Student: What chemical problem does this site pose for a nanobody?

Tutor: The target, a DUF3168 domain-containing protein from Betaproteobacteria, presents strands and loops where hydrophobic side chains lie among acidic ones. A binder must cover the greasy parts without stranding the charges. Every structure and outcome here is a computer prediction, with no lab measurement behind it.

Student: These are the sequences, each numbered straight through from its first residue.

Target: MTIGTTVTTALAAVLANSWAVELPPEPTFPAIVFEIDSTPESDWVLGGGYTQHVITVVTFAYTKTELSTYKAAIQTAMEAITGFITEEESGDASFEELPGVYAYFQNFRIRTTT

Starting nanobody: QVQLQESGGGLVQAGGSLRLSCAASGTISPGERMGWYRQAPGKERELVASISYYGTTRYADSVKGRFTISRDNAKNTVYLQMNSLKPEDTAVYYCAVGYFFSFTSPGLVDYWGQGTQVTVSS

Predicted starting complex, target first:
């Protein structure tokens, strides 16, 4: 399985309204949108041939309670992925074009074998 | 509130180079990309390039191989090195900050700069 398929499957299990890269036209909430940034690396200590991935997950919800539930579920789902390293930066997000919607970003680092 | 200030625009002959800079007045969230859009007269704004907090870059096909985006997170500054400039690159260049999906739809960009004019003479 590719990292993309693995992440898609994991996030869809948290919330079926999950999207890669871009939101759909006229999106509905709650929703998850994510992107994967991959960087090949060579690390002779680890035997080489690894790829680092940073997965940026943005979650939208109408209430902070609902948002908090999804944040926790997302973290659990991502931690279960083979190669999970850590959660990097996370925090509140806001969008003036989406009034009444709370959002939160989470960055996760995962390493896979090339 | 974050304010974005572009600099480095100007007039250049075809084949020339320019380097744009955009400094933010405050800290940019690590969840956000920084990037550049451009708008020629009578045309819609179009994506030029973006870069993640972690250094991963994306480019429009029309500029790939000629433009290089870079970012200094400590200075909250993004740069666009523009080489091999063509008259078709003439536009107002806007600095933009937003999450990754803002760089497929400009309506979701969190912050815009005021723009800097780039003019490439033939």
């Amino acid at each position: 399985m590719t990292i993309g398929t693995t992440v898609t499957t994991a996030l869809a299990a948290v919330l079926a309204n999950s999207w890669a890269v871009e939101l759909p036209p006229e999106p509905t909430f709650p929703a998850i949108v994510f992107e994967i940034d991959s960087t090949p690396e060579s690390d002779w200590v680890l035997g080489g041939g690894y790829t680092q991935h940073v997965i940026t997950v943005v979650t939208f919800a109408y209430t902070k309670t609902e948002l908090s539930t999804y944040k926790a579920a997302i973290q659990t789902a991502m931690e279960a992925i083979t190669g999970f390293i850590t959660e990097e930066e996370s925090g509140d997000a806001s969008f003036e074009e989406l009034p009444g919607v709370y959002a939160y970003f989470q960055n996760f680092r995962i390493r896979t074998t090339t | 509130q974050v304010q974005l200030q572009e600099s480095g625009g100007g007039l250049v002959q075809a084949g020339g180079s320019l380097r744009l800079s955009c400094a933010a007045s405050g800290t940019i969230s690590p969840g956000e990309r920084m990037g550049w859009y451009r708008q020629a007269p009578g045309k819609e704004r179009e994506l030029v390039a973006s870069i993640s907090y972690y250094g991963t870059t994306r480019y429009a096909d029309s500029v790939k191989g000629r433009f290089t985006i870079s970012r200094d997170n400590a200075k909250n500054t993004v740069y666009l090195q523009m080489n091999s400039l063509k008259p078709e690159d003439t536009a107002v260049y806007y600095c933009a900050v937003g999450y990754f999906f803002s760089f497929t739809s400009p309506g979701l960009v969190d912050y815009w700069g005021q723009g800097t004019q780039v003019t490439v003479s033939s």

With that nanobody as the baseline, what does Y54R+S102F+D110N do?

Tutor: The modelled interaction gets weaker. In CDR2, Tyr54 packs against target Val54 and Asn107 and hydrogen-bonds to Glu89 and Asn107. Arginine trades that for salt bridges to target Glu88 and Glu89. The two CDR3 edits make little or no contact, but the blame cannot be separated.

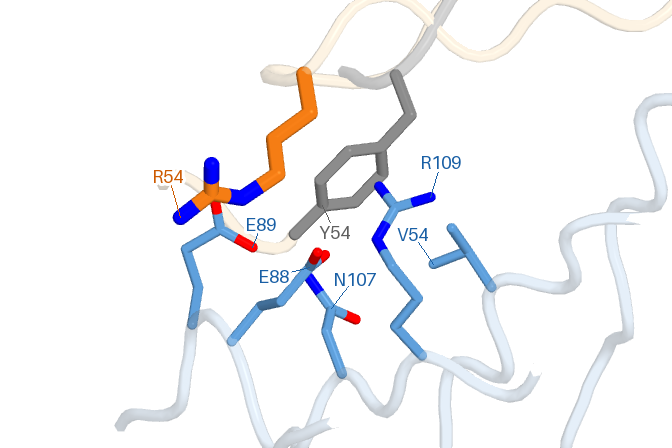
Y54R beside target Val54, Glu88, Glu89 and Asn107, with the old side chain gray, the new one orange and target residues blue. Throughout, dashed lines are the polar contacts of just the one model drawn; some don't hold up in repeat predictions, and the text doesn't count them.

Student: What about Y54R+T56S+R58Y, all in CDR2?

Tutor: It is a poorer predicted binder. Arg54 reaches the same glutamates but sits near the target's positive Arg109. Ser56 hydrogen-bonds to target Asp37, while Tyr58 loses the old arginine's salt bridges to target Glu35 and Asp37, a plausible cost on an acidic strand.

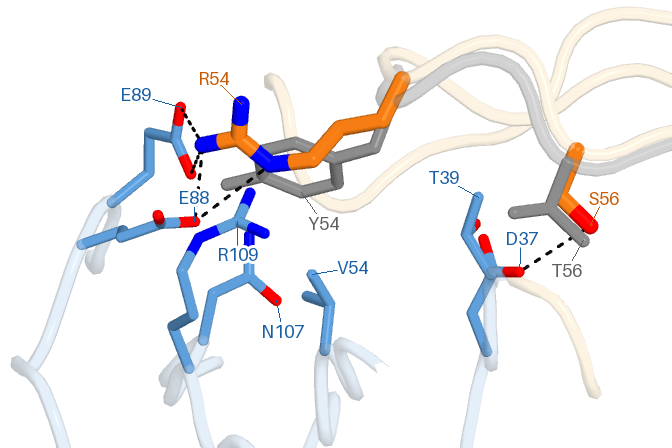
Y54R and T56S with target Asp37, Val54, Glu88, Glu89 and Arg109.

Student: And Y99N, in CDR3?

Tutor: Predicted binding is far weaker. Tyr99 lies against target Val58, Ala93, Phe95 and Phe105, and with asparagine no reliable pose emerges. A small polar group probably cannot cover that hydrophobic patch.

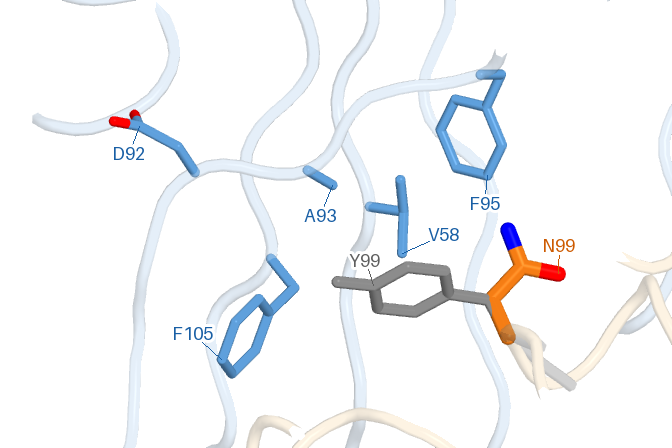
Y99N laid onto the earlier pose, with target Val58, Ala93, Phe95 and Phe105.

Student: How does E32L+Y54R+T56S fare?

Tutor: The modelled interaction weakens. Binder position 32, in CDR1, makes no lasting contact either way, and Ser56 only grazes target Asp37, where threonine packs. Arg54 keeps target Val54 but approaches Arg109 with no compensating salt bridge.

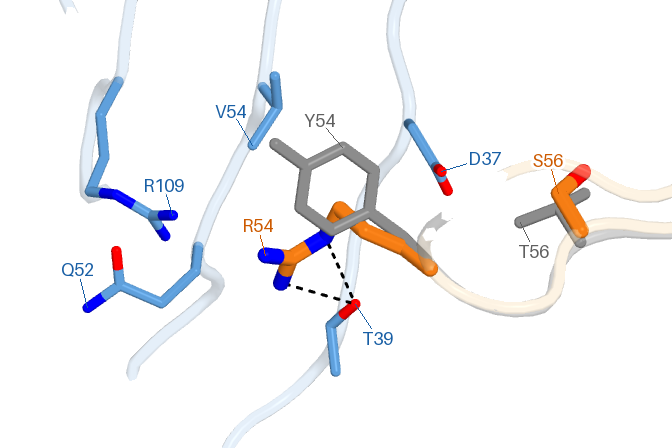
Y54R and T56S near target Asp37, Val54 and Arg109, with the old binder laid onto the new pose.

Student: What happens with G107S, in CDR3?

Tutor: This mutant is a better predicted binder and becomes the baseline. Glycine and serine both just brush target Glu97, so the contacts do not explain the gain.

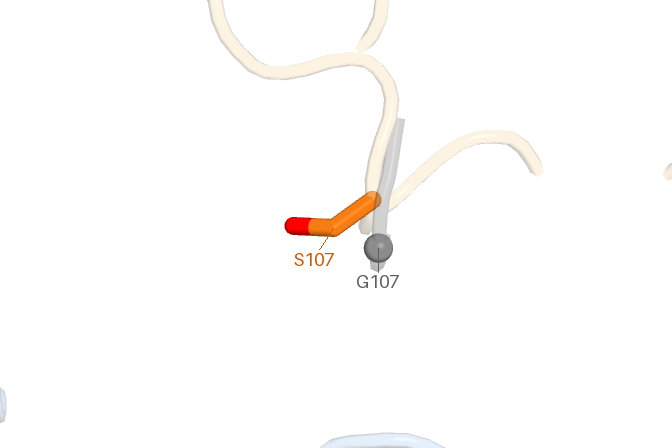
G107S, with no target residue close enough to draw.

Student: Now Y54R alone?

Tutor: Binding is predicted to weaken. Tyr54 packs against target Val54, Glu88, Glu89 and Asn107, with hydrogen bonds to the last two. Arginine offers salt bridges to both glutamates, beside target Arg109. In this setting, the charge pairs apparently do not repay the lost fit and nearby repulsion.

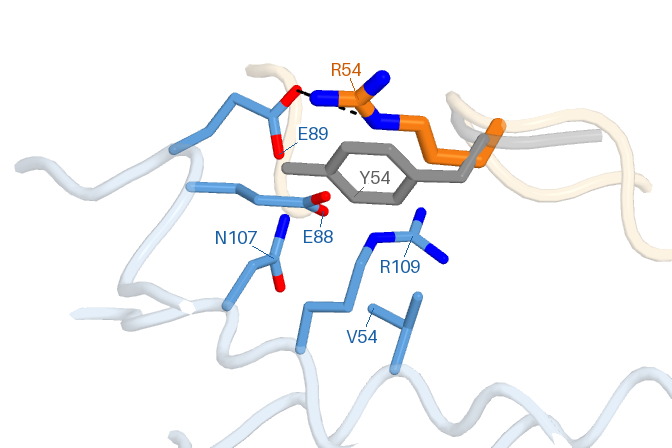
Y54R with target Val54, Glu88, Glu89, Asn107 and Arg109.

Student: What of Y54M+F100L+S105Y?

Tutor: The modelled interaction gets much weaker, with no dependable pose. Tyr54's hydrogen bonds go, as does the CDR3 ring of Phe100, which packs on target Val21, Val33, Phe34, Glu35 and Thr56. Binder Ser105 only skims target Glu22. Any of the edits could contribute.

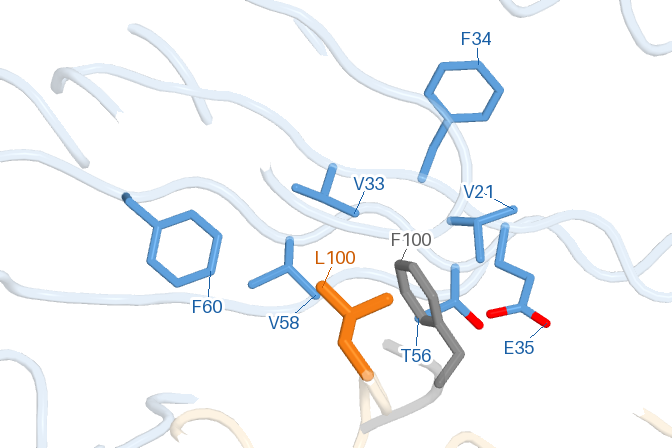
F100L with target Val21, Val33, Phe34, Glu35, Thr56 and Val58.

Student: And P30F+G31L+Y54R?

Tutor: Predicted binding strengthens, making this the baseline. In CDR1, Phe30 keeps proline's contact with target Phe105 but loses Glu89, and Leu31 packs on Phe105, which glycine hardly reaches. Arg54 rests on target Asp37 and Val54 and pairs with Glu89. Binder Ser52 and Thr56 gain hydrogen bonds to Asp37, while binder Arg33 loses its salt bridge there. Since Y54R alone hurts, the CDR1 pair probably helps, though neither is isolated.

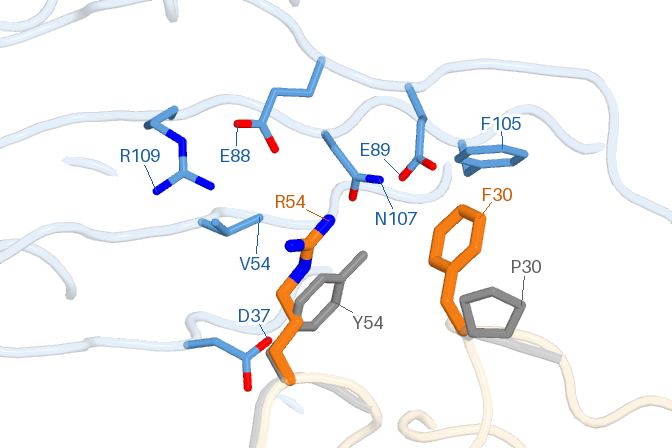
Y54R and P30F near target Asp37, Val54, Glu89 and Phe105, with the old binder laid onto the new pose.

Student: From there, what does L31F do?

Tutor: It gives a far poorer predicted binder. Both side chains pack on target Phe105, and binder Phe30 and Arg58 even gain contacts. The ring may fit less well than leucine, but the contacts leave the loss unexplained.

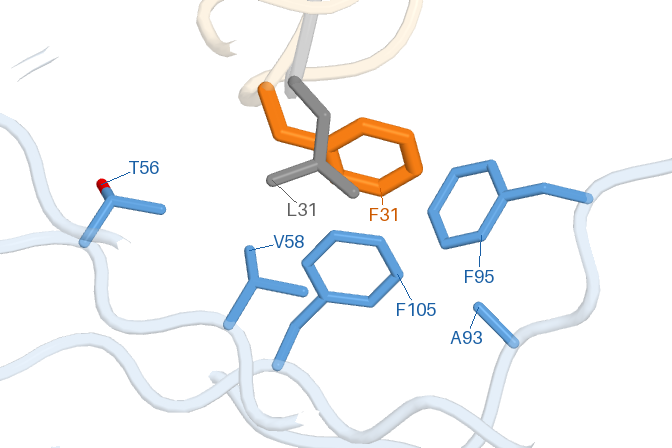
L31F with target Thr56, Val58, Ala93, Phe95 and Phe105.

Student: How about F100R?

Tutor: The modelled interaction is much weaker. Arginine forms salt bridges with target Glu35 and Asp37 but gives up the ring's packing on Val21, Val33, Phe34 and Val58. The pose shifts, and binder Phe101 loses target Leu23, Phe60 and Phe95. Hydrophobic packing seems worth more here than charge pairing.

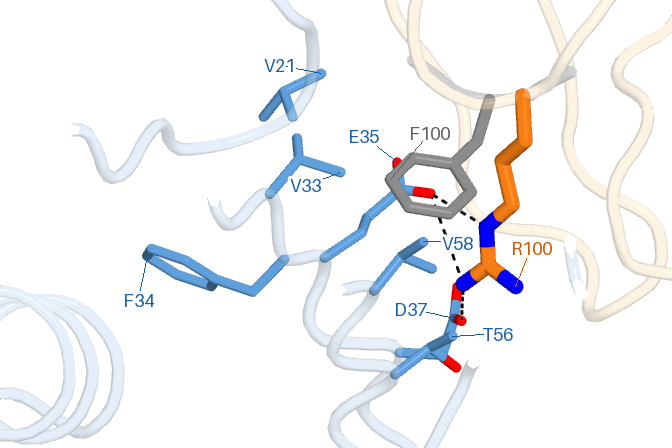
F100R with target Val21, Val33, Phe34, Glu35, Asp37 and Val58.

Student: What comes of F30P+T56S+L108E?

Tutor: Predicted binding falls sharply, and no trustworthy pose remains. In the baseline, Phe30 touches target Phe105, Thr56 hydrogen-bonds to target Asp37, and CDR3's Leu108 has no steady partner. Losing the ring or adding acid near an acidic surface might hurt, but neither is tested alone.

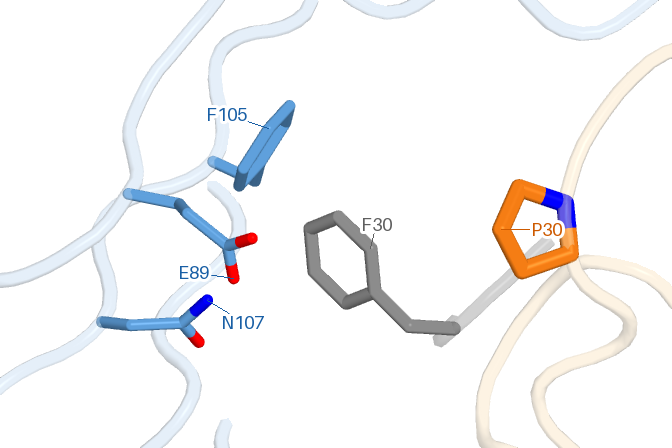
F30P laid onto the earlier pose, with target Glu89, Phe105 and Asn107.

Student: Y99N on this baseline?

Tutor: Again it is a far poorer predicted binder. Asparagine keeps tyrosine's contact with target Phe95 and adds a hydrogen bond to Glu97, yet that evidently does not replace a broad ring.

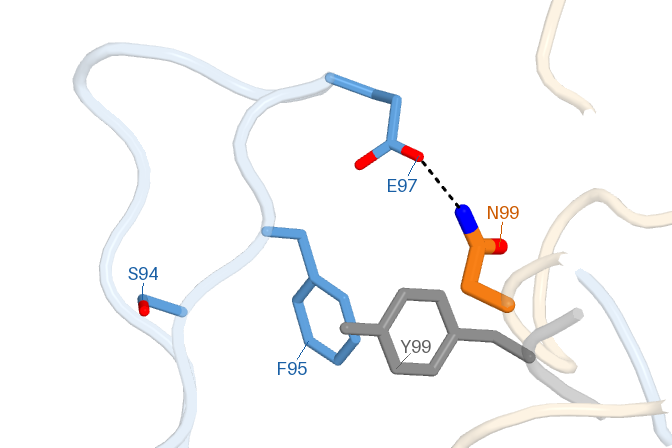
Y99N with target Ser94, Phe95 and Glu97.

Student: And T104K, in CDR3?

Tutor: The modelled interaction weakens greatly, leaving no credible pose. Thr104 packs on target Glu22 and hydrogen-bonds to it through both side chain and backbone. Lysine has the complementary charge but is probably too long to preserve that close fit.

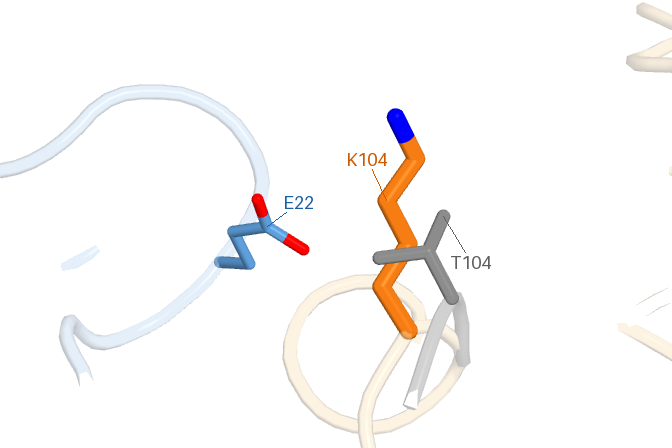
T104K with target Glu22.

Student: What does S52M do in CDR2?

Tutor: Predicted binding gets weaker. Serine's hydrogen bond to target Asp37 gives way to methionine packing on Glu35. Although binder Thr56 gains hydrogen bonds, a small hydroxyl seems to suit these acids better.

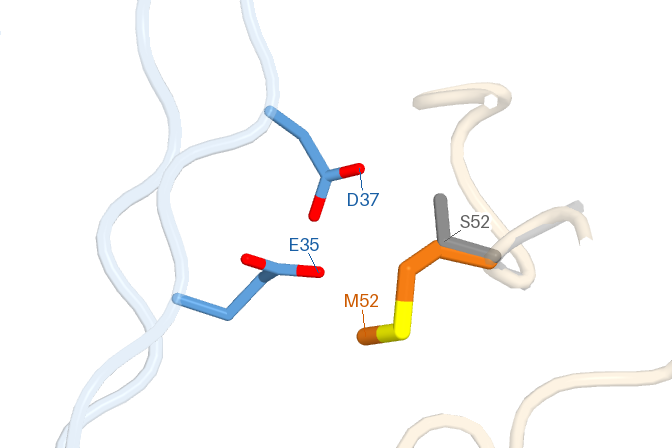
S52M with target Glu35 and Asp37.

Student: And F101K, in CDR3?

Tutor: This is a much poorer predicted binder, with no convincing pose. Phe101 nestles among target Leu23, Val33, Phe60 and Phe95, its backbone hydrogen-bonded to Leu23's. Lysine would put a charge in that greasy pocket, which is likely costly.

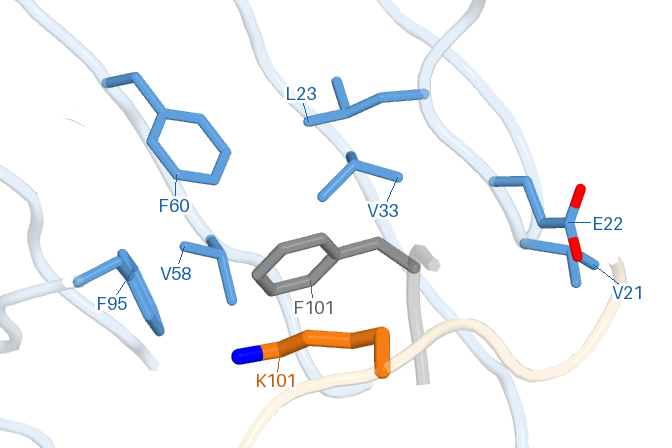
F101K laid onto the earlier pose, with target Leu23, Val33, Phe60 and Phe95.

Student: What about S102F by itself?

Tutor: The modelled interaction gets stronger, so this becomes the baseline. Serine has no steady partner, whereas phenylalanine packs on target Leu23, Glu97 and Leu98, probably extending the hydrophobic cover. It makes no such contacts in the earlier triple mutant, so context appears to matter.

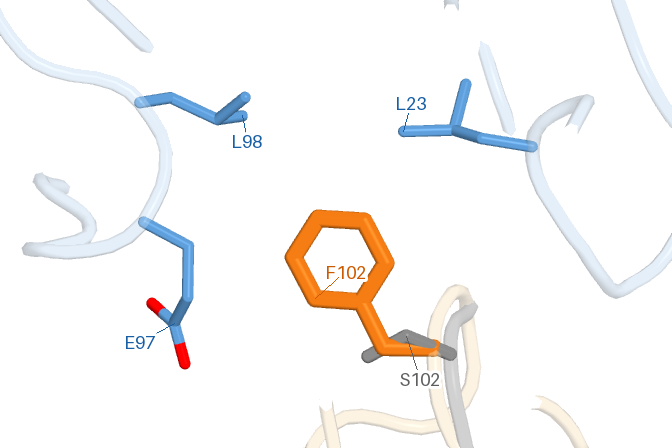
S102F with target Leu23, Glu97 and Leu98.

Student: And T56V?

Tutor: Predicted binding weakens. Valine has much the same shape as threonine and packs on target Asp37, but it cannot hydrogen-bond, which points to the hydroxyl as the useful part.

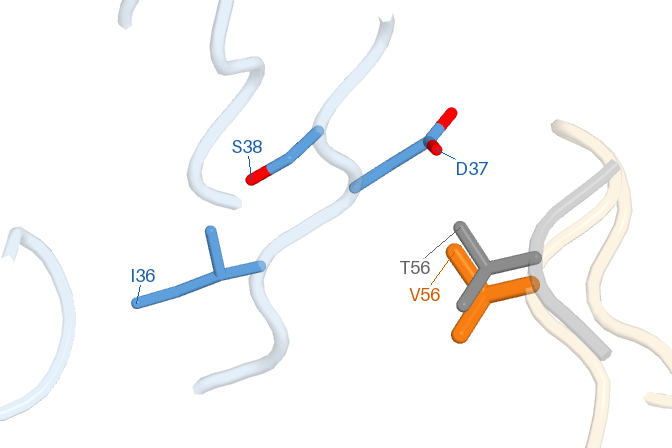
T56V with target Ile36, Asp37 and Ser38.

Student: Which design is best overall?

Tutor: The one carrying P30F+G31L+Y54R+S102F+G107S, a far better predicted binder than the start, with a confidently modelled interface.

Its sequence: QVQLQESGGGLVQAGGSLRLSCAASGTISFLERMGWYRQAPGKERELVASISYRGTTRYADSVKGRFTISRDNAKNTVYLQMNSLKPEDTAVYYCAVGYFFFFTSPSLVDYWGQGTQVTVSS

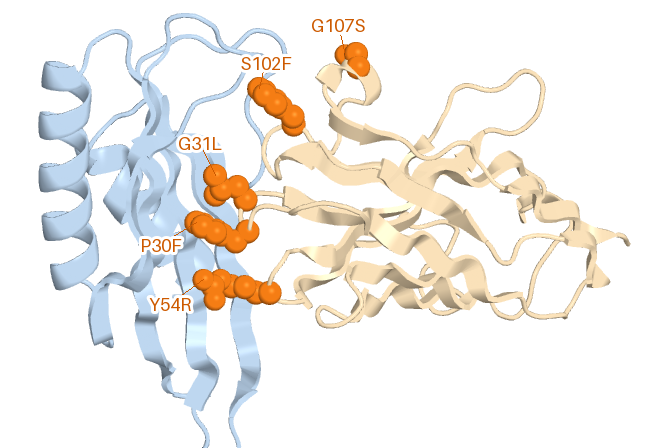
The final complex, with the target pale blue, the binder pale orange and the changed side chains as orange spheres.

Student: So what does this target want from a binder?

Tutor: The predictions favor an aromatic CDR3, with Tyr99, Phe100, Phe101 and Phe102 covering the hydrophobic surface around target Leu23, Val33, Phe60, Phe95 and Leu98. In CDR1, Phe30 and Leu31 finally rest on target Phe105 and Phe95, respectively. Small hydroxyl side chains suit the acids: binder Ser52 and Thr56 at target Asp37, and Thr104 at target Glu22. Binder Arg33 pairs with target Glu35, while Arg54 pairs with Glu89 but is favored only alongside the CDR1 edits. The binder's Ser107 helps for unclear reasons.

The predictions argue against phenylalanine at binder position 31, against losing those hydroxyls, and against trading the CDR3 rings for polar or charged groups, even when a new salt bridge is on offer.